The target is a phosphagen kinase C-terminal domain-containing protein from Eubacteriales.

Target sequence: MHKWYQEAGEQNDVVISTRVRLARSLPGYPYPKRMNAAGRQQVEQMIYEAATNENAAVGHQFAYWRMEDIGRTDGLSLAERRLVQPDFPADRMGGLLVTQDESLSLLVNGEDHLRIQVFRAGMELESAYAEADHLDTILDKELHFAFDPKLGYLTQDPANLGTGMRASVLLHLPALHESGSIGRIAAGLAKLGLVLEEEPFDPSNEEEQTSRYLLSNRLTLGLNEEEALRNLKSIAQQLLVQERTARLSLAEKLEMQDAVSRALGVLQSAKMLGEQELPDLLYRVRLGIAAGLISGVGVEKIDALLMELQPATLTLACGRRLSQSQRDGLRAEVVQRVLG

Starting minibinder sequence: GPEEIFEAMMKEIEEAPEDEKEKVALKNLDKLMEMVKKQFKKDEEDADDDDEEERRHGRRYFRPSEKFKALYPYAIAIFQVVLQIVVKQDLQS

The predicted pose of the binder on its target:
């Protein structure tokens, strides 16, 4: 089944993915954490009906996941696939509408009544925003989102006031990481109202070496959506240039060539791959592909494996419960089919 | 005007000792962003009584500050100088 993260996206040697999120509130309702169950159900029904009528459903068919109806493994897999934050399924109050390819989703009764979320592989900020804005415009006609002339769209977190937009690109920056530049770059970006933070693949693995960084806007007052996206794209392109330049020097080092070769060898030969070691190995190979040390496979194949081989997601794809040993074996088998 | 302030800031960076250029650039970025934020707050206070929401396709959009828009690109340009300084120093070390 086709998913957005399987696409060969623009600039994907550095830019793994793009996300645009619009946060919205319904007038006359408390924020979700202050609503009772009847209020949350009422808001859920209003949003569901607005999102699924003929005017809103143009070109989209939503699957609907109510957090009260799903099992623990389902909730963990939704979080693994970046559709929800990890705590969203646990409170069992909210809902998720999602398209077949998972590129468009609506979070209902999270922090805000509604968050519209669009993903793209690679650098596609304008395309992601255009889709989010289109649905937002249709839904606003039905729901009349809460809006204040001075504060813009009202949101639970004051940091989202104004546009209600959080846009981000997920970057693979191993060369800038190795040079030690990231902290000083992030400090400068913070002055601009932009955030560059390490985005761990597995937060519980303190020895992770994936060099994933999320660049996002924080400043939502004072700029409209187009200006915020233009500035974010400009900064992302400058980081991309610097990573590519630093990568040339890194790829000439024998230590780096050996690390890439060893990672590829393990991935091609191992009969079991642990969930903590796999991302480090795959991201090393990802750098090898981007640097031209590995040919015959695109980085999008690596990105798809990283998404699909996570523990809960792999378990659901198999359709039965798996021991750790069984997951490790299946992981290795799938990796060999792609890289072998 | 804003262009003159930017050019003075760039000249100060260029004239700084090599080992001070990053510090000077970051200081100037702070100054410019303080000007941007100060102008944004002033626009909100002055516009409180007469402000109109921006409209497009019958939908309301958050109205940006025009003076914020005029100044922020210069902050982006100074950051790009910071980026080049930081990366150049680290690659050469």
């Amino acid at each position: 089944m086709h998913k957005w993260y399987q696409e060969a996206g623009e600039q994907n040697d550095v830019v793994i993915s793009t996300r645009v999120r619009l946060a919205r509130s319904l007038p006359g309702y408390p924020y979700p954490k202050r609503m009772n169950a009847a209020g949350r159900q009422q808001v859920e029904q209003m949003i569901y009906e607005a999102a699924t009528n003929e005017n809103a459903a143009v070109g989209h068919q939503f699957a609907y996941w109510r957090m009260e109806d799903i099992g623990r493994t389902d909730g963990l897999s939704l979080a693994e696939r970046r559709l929800v934050q990890p705590d969203f399924p646990a409170d069992r109050m909210g809902g998720l509408l999602v398209t077949q390819d998972e590129s468009l989703s609506l979070l209902v009764n999270g922090e805000d009544h509604l968050r519209i979320q669009v993903f793209r592989a690679g650098m596609e900020l304008e395309s992601a925003y255009a889709e989010a804005d289109h649905l937002d415009t249709i839904l606003d006609k039905e729901l009349h989102f809460a809006f204040d002339p001075k504060l813009g769209y009202l949101t639970q977190d004051p940091a989202n006031l104004g546009t209600g937009m959080r846009a981000s690109v997920l970057l693979h920056l191993p060369a800038l990481h190795e040079s030690g530049s990231i902290g000083r770059i992030a400090a400068g970006l913070a002055k601009l109202g932009l955030v560059l933070e390490e985005e761990p693949f597995d937060p519980s693995n303190e020895e992770e070496q994936t060099s994933r960084y999320l660049l996002s806007n924080r400043l939502t007052l004072g700029l409209n959506e187009e200006e915020a996206l233009r500035n974010l794209k400009s900064i992302a392109q400058q980081l991309l240039v610097q990573e590519r330049t630093a990568r040339l020097s890194l790829a000439e080092k024998l230590e780096m060539q050996d690390a890439v070769s060893r990672a590829l060898g393990v991935l091609q030969s191992a009969k079991m791959l642990g969930e903590q070691e796999l991302p480090d190995l795959l991201y090393r190979v990802r750098l090898g592909i981007a640097a031209g040390l590995i040919s015959g496979v695109g980085v999008e194949k690596i990105d798809a494996l990283l998404m699909e081989l996570q523990p809960a997601t792999l378990t659901l794809a198999c359709g039965r419960r798996l021991s750790q040993s069984q997951r490790d074996g299946l992981r290795a088998e799938v990796v060999q089919r792609v890289l072998g | 005007g804003p262009e003159e302030i930017f050019e003075a800031m760039m000249k100060e960076i260029e004239e700084a000792p090599e080992d001070e250029k990053e510090k000077v650039a970051l200081k100037n970025l702070d100054k410019l962003m303080e000007m941007v934020k100060k102008q944004f707050k002033k626009d909100e206070e002055d516009a409180d009584d007469d402000d109109e929401e921006e409209r497009r396709h019958g939908r309301r959009y958050f109205r940006p500050s025009e003076k914020f828009k005029a100044l922020y690109p210069y902050a982006i340009a100074i950051f790009q100088v910071v980026l080049q300084i930081v990366v150049k120093q680290d690659l050469q070390s």

Every structure here is a model, and every verdict on binding is a prediction computed from the modelled interface, not a measurement.

## Mutant 1: F40Q

What happens when an aromatic ring in the binder's second helix gives way to a polar amide?

Result: F40Q is predicted to be neutral, so the starting design remains the parent sequence. Binder Phe40 rests against target Leu221 and Gly222, whereas glutamine only grazes Gly222. This target loop apparently does not require a ring here.

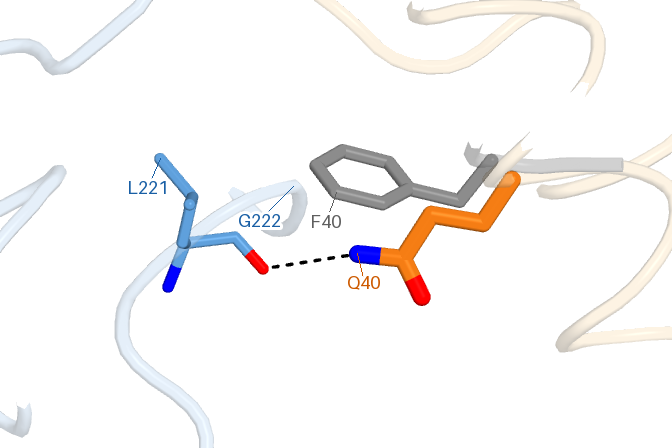
F40Q beside target Leu221 and Gly222, with the old side chain gray, the new one orange and target residues blue. Dashes in these pictures mark polar contacts in a single prediction; the text counts only contacts that most of the models share.

## Mutant 2: D30I

Can a hydrophobic side chain replace an acid on the same helix?

Result: D30I ranks lower and is dropped. Binder Asp30 forms a salt bridge with target Lys191. Isoleucine still touches the lysine but cannot pair with its charge, and binder Leu26 loses contact with it too. The missing charge pair is the likely cost.

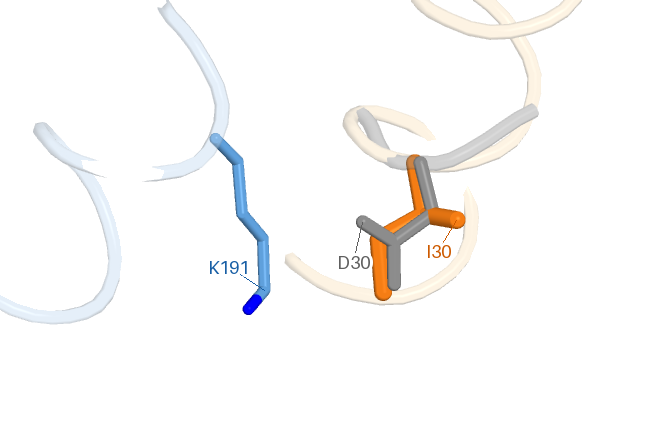
D30I next to target Lys191.

## Mutant 3: E22A+V87W

What if a side chain shrinks in helix 2 while another grows in helix 3?

Result: E22A+V87W brings a large predicted loss and is discarded. Binder Ala22 gives up the salt bridge to target Arg184. Binder Trp87 meets target Gln242 as valine did, but binder Ile76 and Leu83 lose contact with target Ile235 and Gln242, respectively. The bulky ring may unseat helix 3, although neither mutation is tested alone.

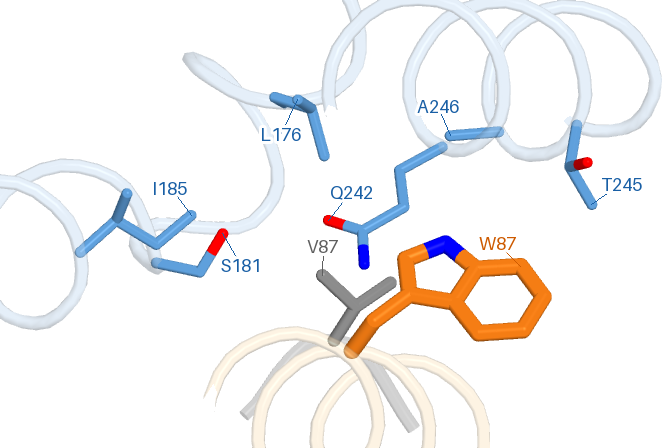
V87W among target Leu176, Ser181, Ile185, Gln242, Thr245 and Ala246.

## Mutant 4: R56K+P64H

How does the binder's loop between these helices respond to change?

Result: R56K+P64H ranks about level with the parent sequence, which stays. Binder Lys56 lacks arginine's salt bridge to target Glu226. Binder His64 trades proline's contacts with target Leu223 and Asn224 for a hydrogen bond to the Gly222 backbone. These changes may cancel, or each may matter little.

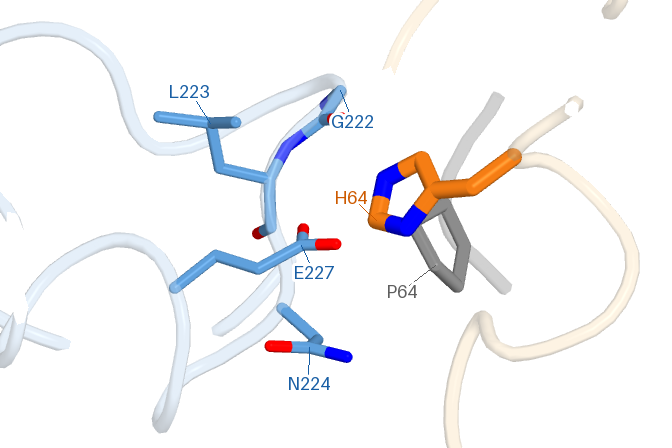
P64H near target Gly222, Leu223, Asn224 and Glu227.

## Mutant 5: F40Q+V86I

What does F40Q do when paired with a slightly larger side chain in helix 3?

Result: F40Q+V86I is predicted to strengthen binding and becomes the parent sequence. Binder Ile86 keeps valine's contacts with target Ser181 and Arg184 and also reaches Ile185. Binder Gln40 lies against target Gly222, and salt bridges from the binder's loop rearrange. Since F40Q alone is neutral, isoleucine's added hydrophobic contact is the likelier cause, though the mutations could cooperate.

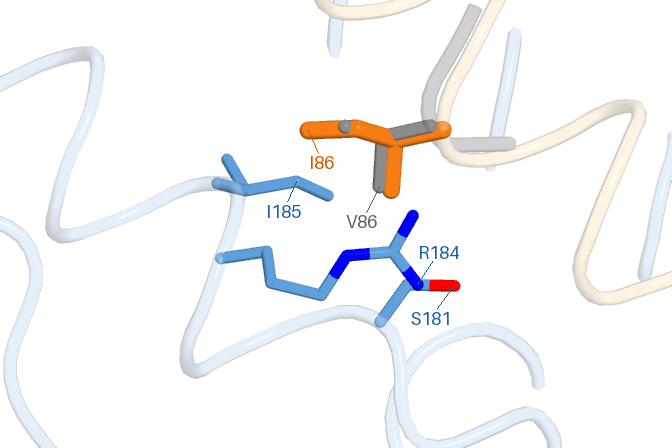
V86I with target Ser181, Arg184 and Ile185.

## Mutant 6: P73D

What follows when a proline within helix 3 becomes aspartate?

Result: P73D ranks higher and joins F40Q+V86I in the parent sequence. Binder Pro73 has no consistent partner on the target, while Asp73 forms a salt bridge with target Arg230. That pairing may help, but so may removing proline, which cannot donate the backbone hydrogen bond a regular helix uses.

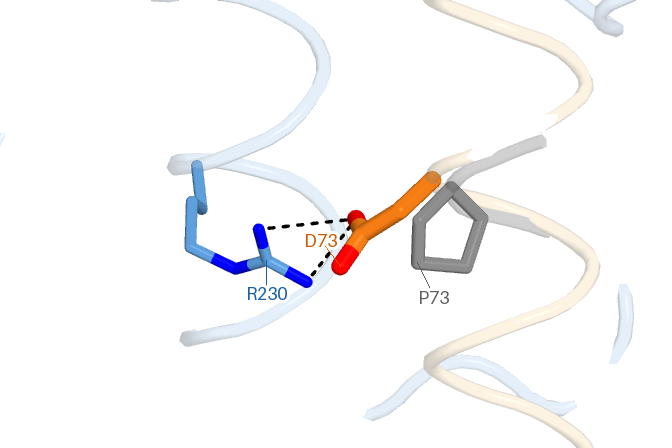
P73D beside target Arg230.

## Mutant 7: Q40T+A75W

How does the binder fare with threonine in helix 2 and tryptophan in helix 3?

Result: Q40T+A75W is predicted to weaken binding sharply and is rejected. Binder Thr40 loses the contacts glutamine now makes with target Leu221 and Gly222, including a backbone hydrogen bond. Where binder Ala75 only brushes target Leu192, tryptophan presses against Lys191 and Leu192 and hydrogen-bonds to the Lys191 backbone. Binder Lys69 also loses its salt bridge to target Glu227. New contacts evidently need not mean a better fit, but the blame cannot be assigned to either mutation alone.

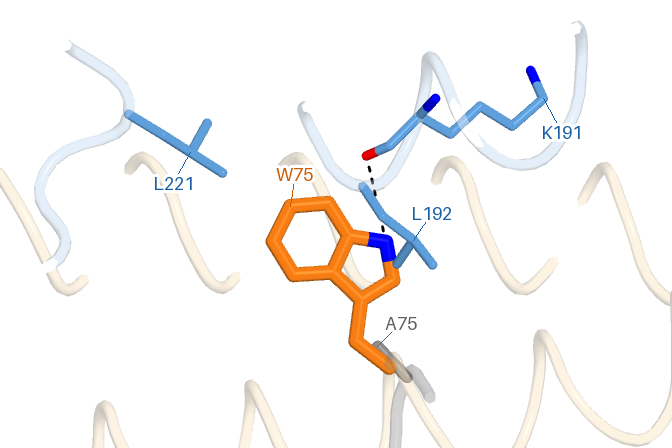
A75W with target Lys191, Leu192 and Leu221.

## Mutant 8: A47M+Y61W

Do larger hydrophobic side chains in helix 2 and the loop make a difference?

Result: A47M+Y61W is predicted to be neutral and is not kept. Binder Met47 skims target Pro149 and Lys150, which alanine does not reach. Binder Trp61 exchanges tyrosine's contact with target Glu225 for Phe147, Gly152, Gly162 and Thr163. The contacts do not explain why this broader footprint earns nothing.

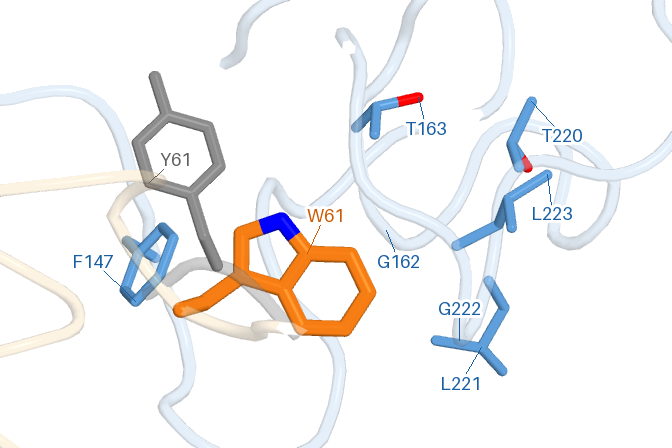
Y61W amid target Phe147, Gly162, Thr163 and Thr220 through Leu223.

## Mutant 9: Y72N+Q80H

What if helix 3 loses one ring and gains another?

Result: Y72N+Q80H leaves the ranking much the same, and the parent sequence stands. Binder Tyr72 hydrogen-bonds to the backbone of target Leu192 and leans on Leu223 and Asn231. Asparagine instead hydrogen-bonds to target Asn231, perhaps compensating. Binder His80 preserves glutamine's contact with target Gln238.

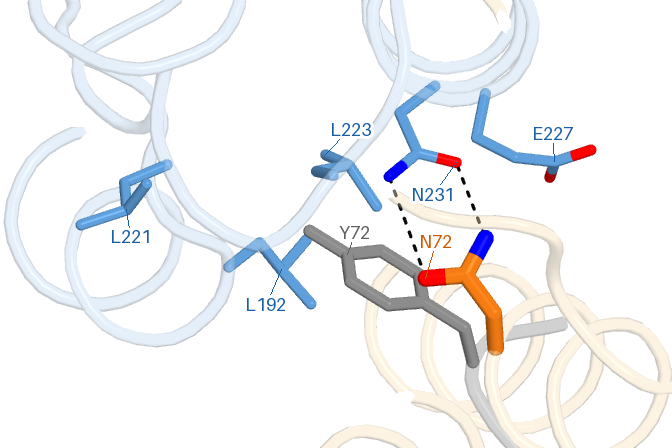
Y72N with target Leu192, Leu221, Leu223, Glu227 and Asn231.

## Mutant 10: D73Y

Does binder position 73 need its negative charge?

Result: D73Y yields neither a predicted gain nor a loss, so aspartate stays. Tyrosine gives up the salt bridge to target Arg230 and finds no stable replacement. The earlier benefit of P73D therefore probably comes more from removing proline from the helix than from pairing charges.

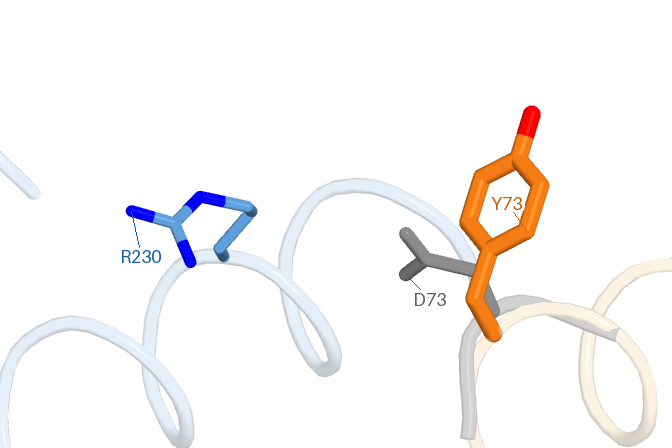
D73Y near target Arg230.

## Mutant 11: E22V+L83M

What comes of replacing an acid in helix 2 with valine and a leucine in helix 3 with methionine?

Result: E22V+L83M ranks alongside the parent sequence and is not adopted. Binder Met83 fills leucine's place among target Ile185, Gln238, Leu239 and Gln242, as a flexible hydrophobic chain can. Binder Val22 forfeits the salt bridge to target Arg184. That bridge thus looks dispensable, which casts suspicion on V87W in mutant 3.

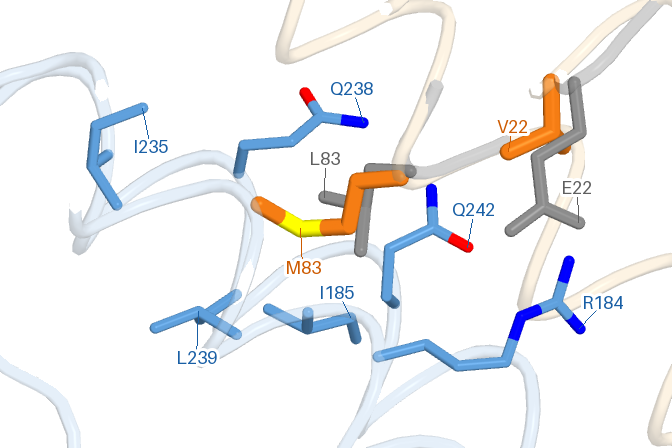
E22V+L83M with target Arg184, Ile185, Ile235, Gln238, Leu239 and Gln242.

## Mutant 12: G58H+I86Y

How do rings fare at loop position 58 and helix position 86 of the binder?

Result: G58H+I86Y is predicted to be deleterious and is set aside. Binder residue 58 makes no lasting target contact in either form. Binder Tyr86 retains target Arg184 and Ile185 but loses Ser181. Tyrosine may be too bulky here, or the loop may need glycine's flexibility.

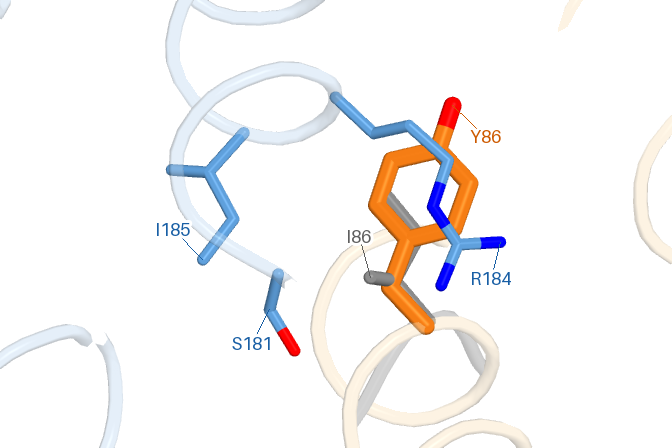
I86Y beside target Ser181, Arg184 and Ile185.

## Mutant 13: R59Q

Does it matter if a loop arginine becomes an uncharged glutamine?

Result: R59Q makes little predicted difference, and arginine is retained. Binder Arg59 hydrogen-bonds to target Thr137, while glutamine makes only glancing contact with target Glu225. The hydrogen bond seems to contribute little.

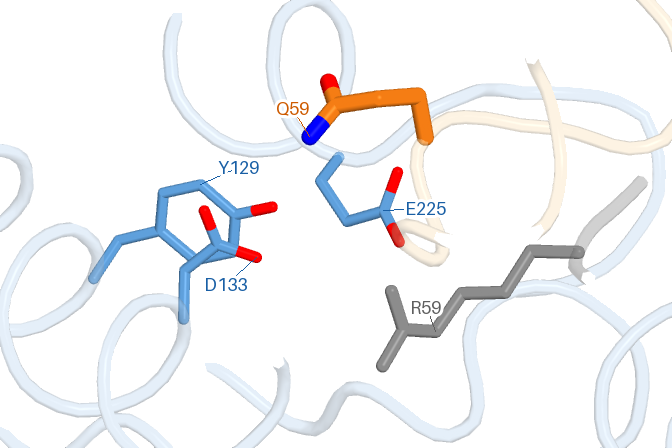
R59Q with target Tyr129, Asp133 and Glu225, the old binder overlaid on the new pose.

## Mutant 14: D48Q+R60F

What if both helix 2 and the loop give up a charge?

Result: D48Q+R60F is predicted to be neutral and goes no further. The salt bridge from binder Asp48 to target Lys150 fades to a light touch. Binder residue 60 moves from faint contact with target Phe147 and Pro149 to faint contact with Glu225. Both positions appear peripheral.

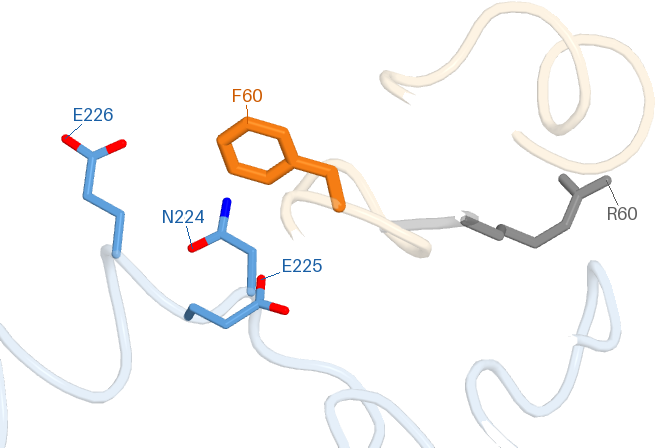
R60F near target Asn224, Glu225 and Glu226, with the old binder superimposed on the new pose.

## Mutant 15: L29I+F62L

How much does the shape of a hydrophobic side chain matter in helix 2 and the loop?

Result: L29I+F62L roughly ties with the parent sequence, which is kept. Binder Ile29 sits against target Lys191 just as leucine does. Binder Leu62 loses phenylalanine's contact with target Gly222, at no evident cost.

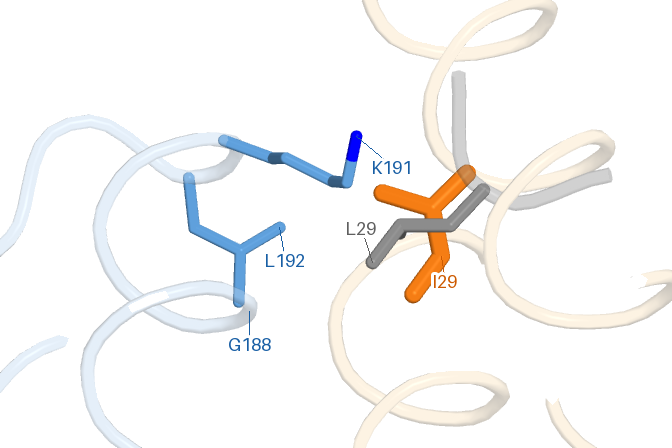
L29I beside target Gly188, Lys191 and Leu192.

## Mutant 16: F62H

What about a polar ring at binder loop position 62?

Result: F62H ranks neither higher nor lower and is not carried forward. Histidine also lets go of target Gly222. As a lone mutation, it gives cleaner evidence that this contact matters little.

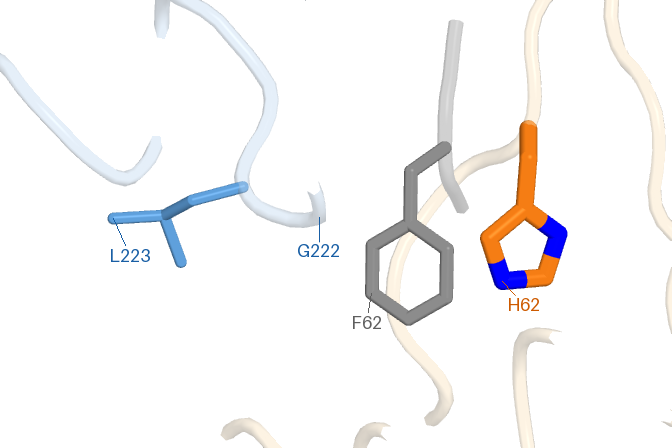
F62H with target Gly222 and Leu223.

## Mutant 17: Q40H+F62E

And what does an acid at that loop position do, together with histidine in helix 2?

Result: Q40H+F62E leaves predicted binding essentially unchanged, and the parent sequence holds. Binder His40 still touches target Leu221, though without glutamine's backbone hydrogen bond or Gly222 contact. Binder Glu62, like leucine and histidine there, has no persistent target partner, suggesting a permissive position.

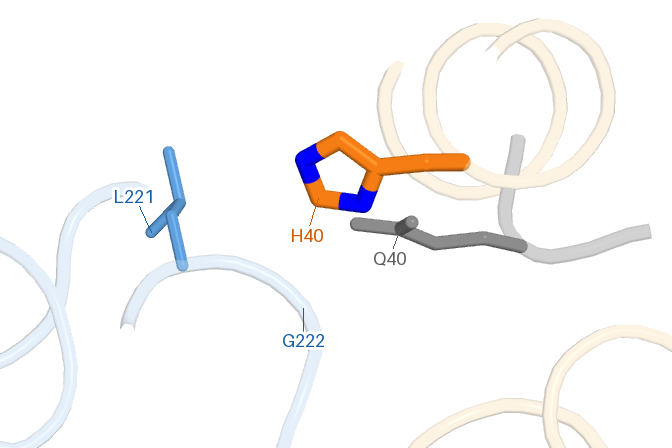
Q40H next to target Leu221 and Gly222.

## What this target wants from a binder

The best design is mutant 6, carrying F40Q+V86I+P73D. It ranks far higher than the starting design, and its interface is predicted with confidence.

Final sequence: GPEEIFEAMMKEIEEAPEDEKEKVALKNLDKLMEMVKKQQKKDEEDADDDDEEERRHGRRYFRPSEKFKALYDYAIAIFQVVLQIIVKQDLQS

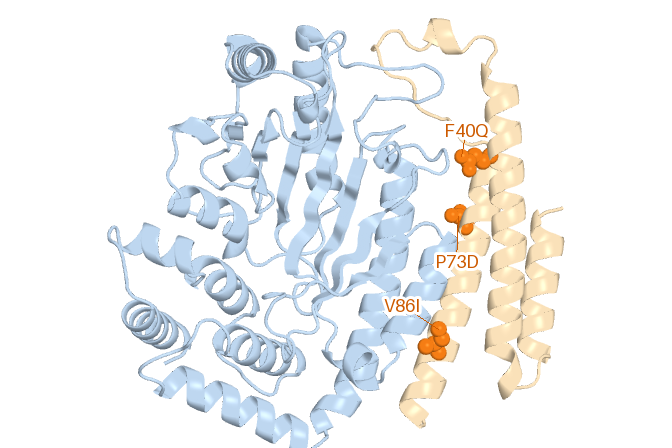
The final complex, with the target pale blue, the binder pale orange and the side chains of F40Q+V86I+P73D as orange spheres.

The predictions favor a binder whose third helix lays hydrophobic side chains along the target's helices. Binder Phe79, never varied, covers target Gly188, Leu189, Leu192 and Ile235. Leucine or methionine suits binder position 83, and isoleucine appears best of those tried at 86, where it reaches target Ile185. At binder position 73, either aspartate or tyrosine is preferable to proline.

Around this core, the best-supported charge pair joins binder Asp30 to target Lys191. Binder Gln89 and Asp90 make polar contacts with target Arg184, though their worth is untested. Binder position 40 accepts phenylalanine, glutamine or histidine, and most mutations in the connecting loop leave the ranking where it is.

The predictions argue against replacing binder Asp30 with isoleucine or restoring Pro73. They also suggest avoiding bulky aromatics at binder positions 75, 86 and 87, with less certainty, because each of those losses involves a second mutation.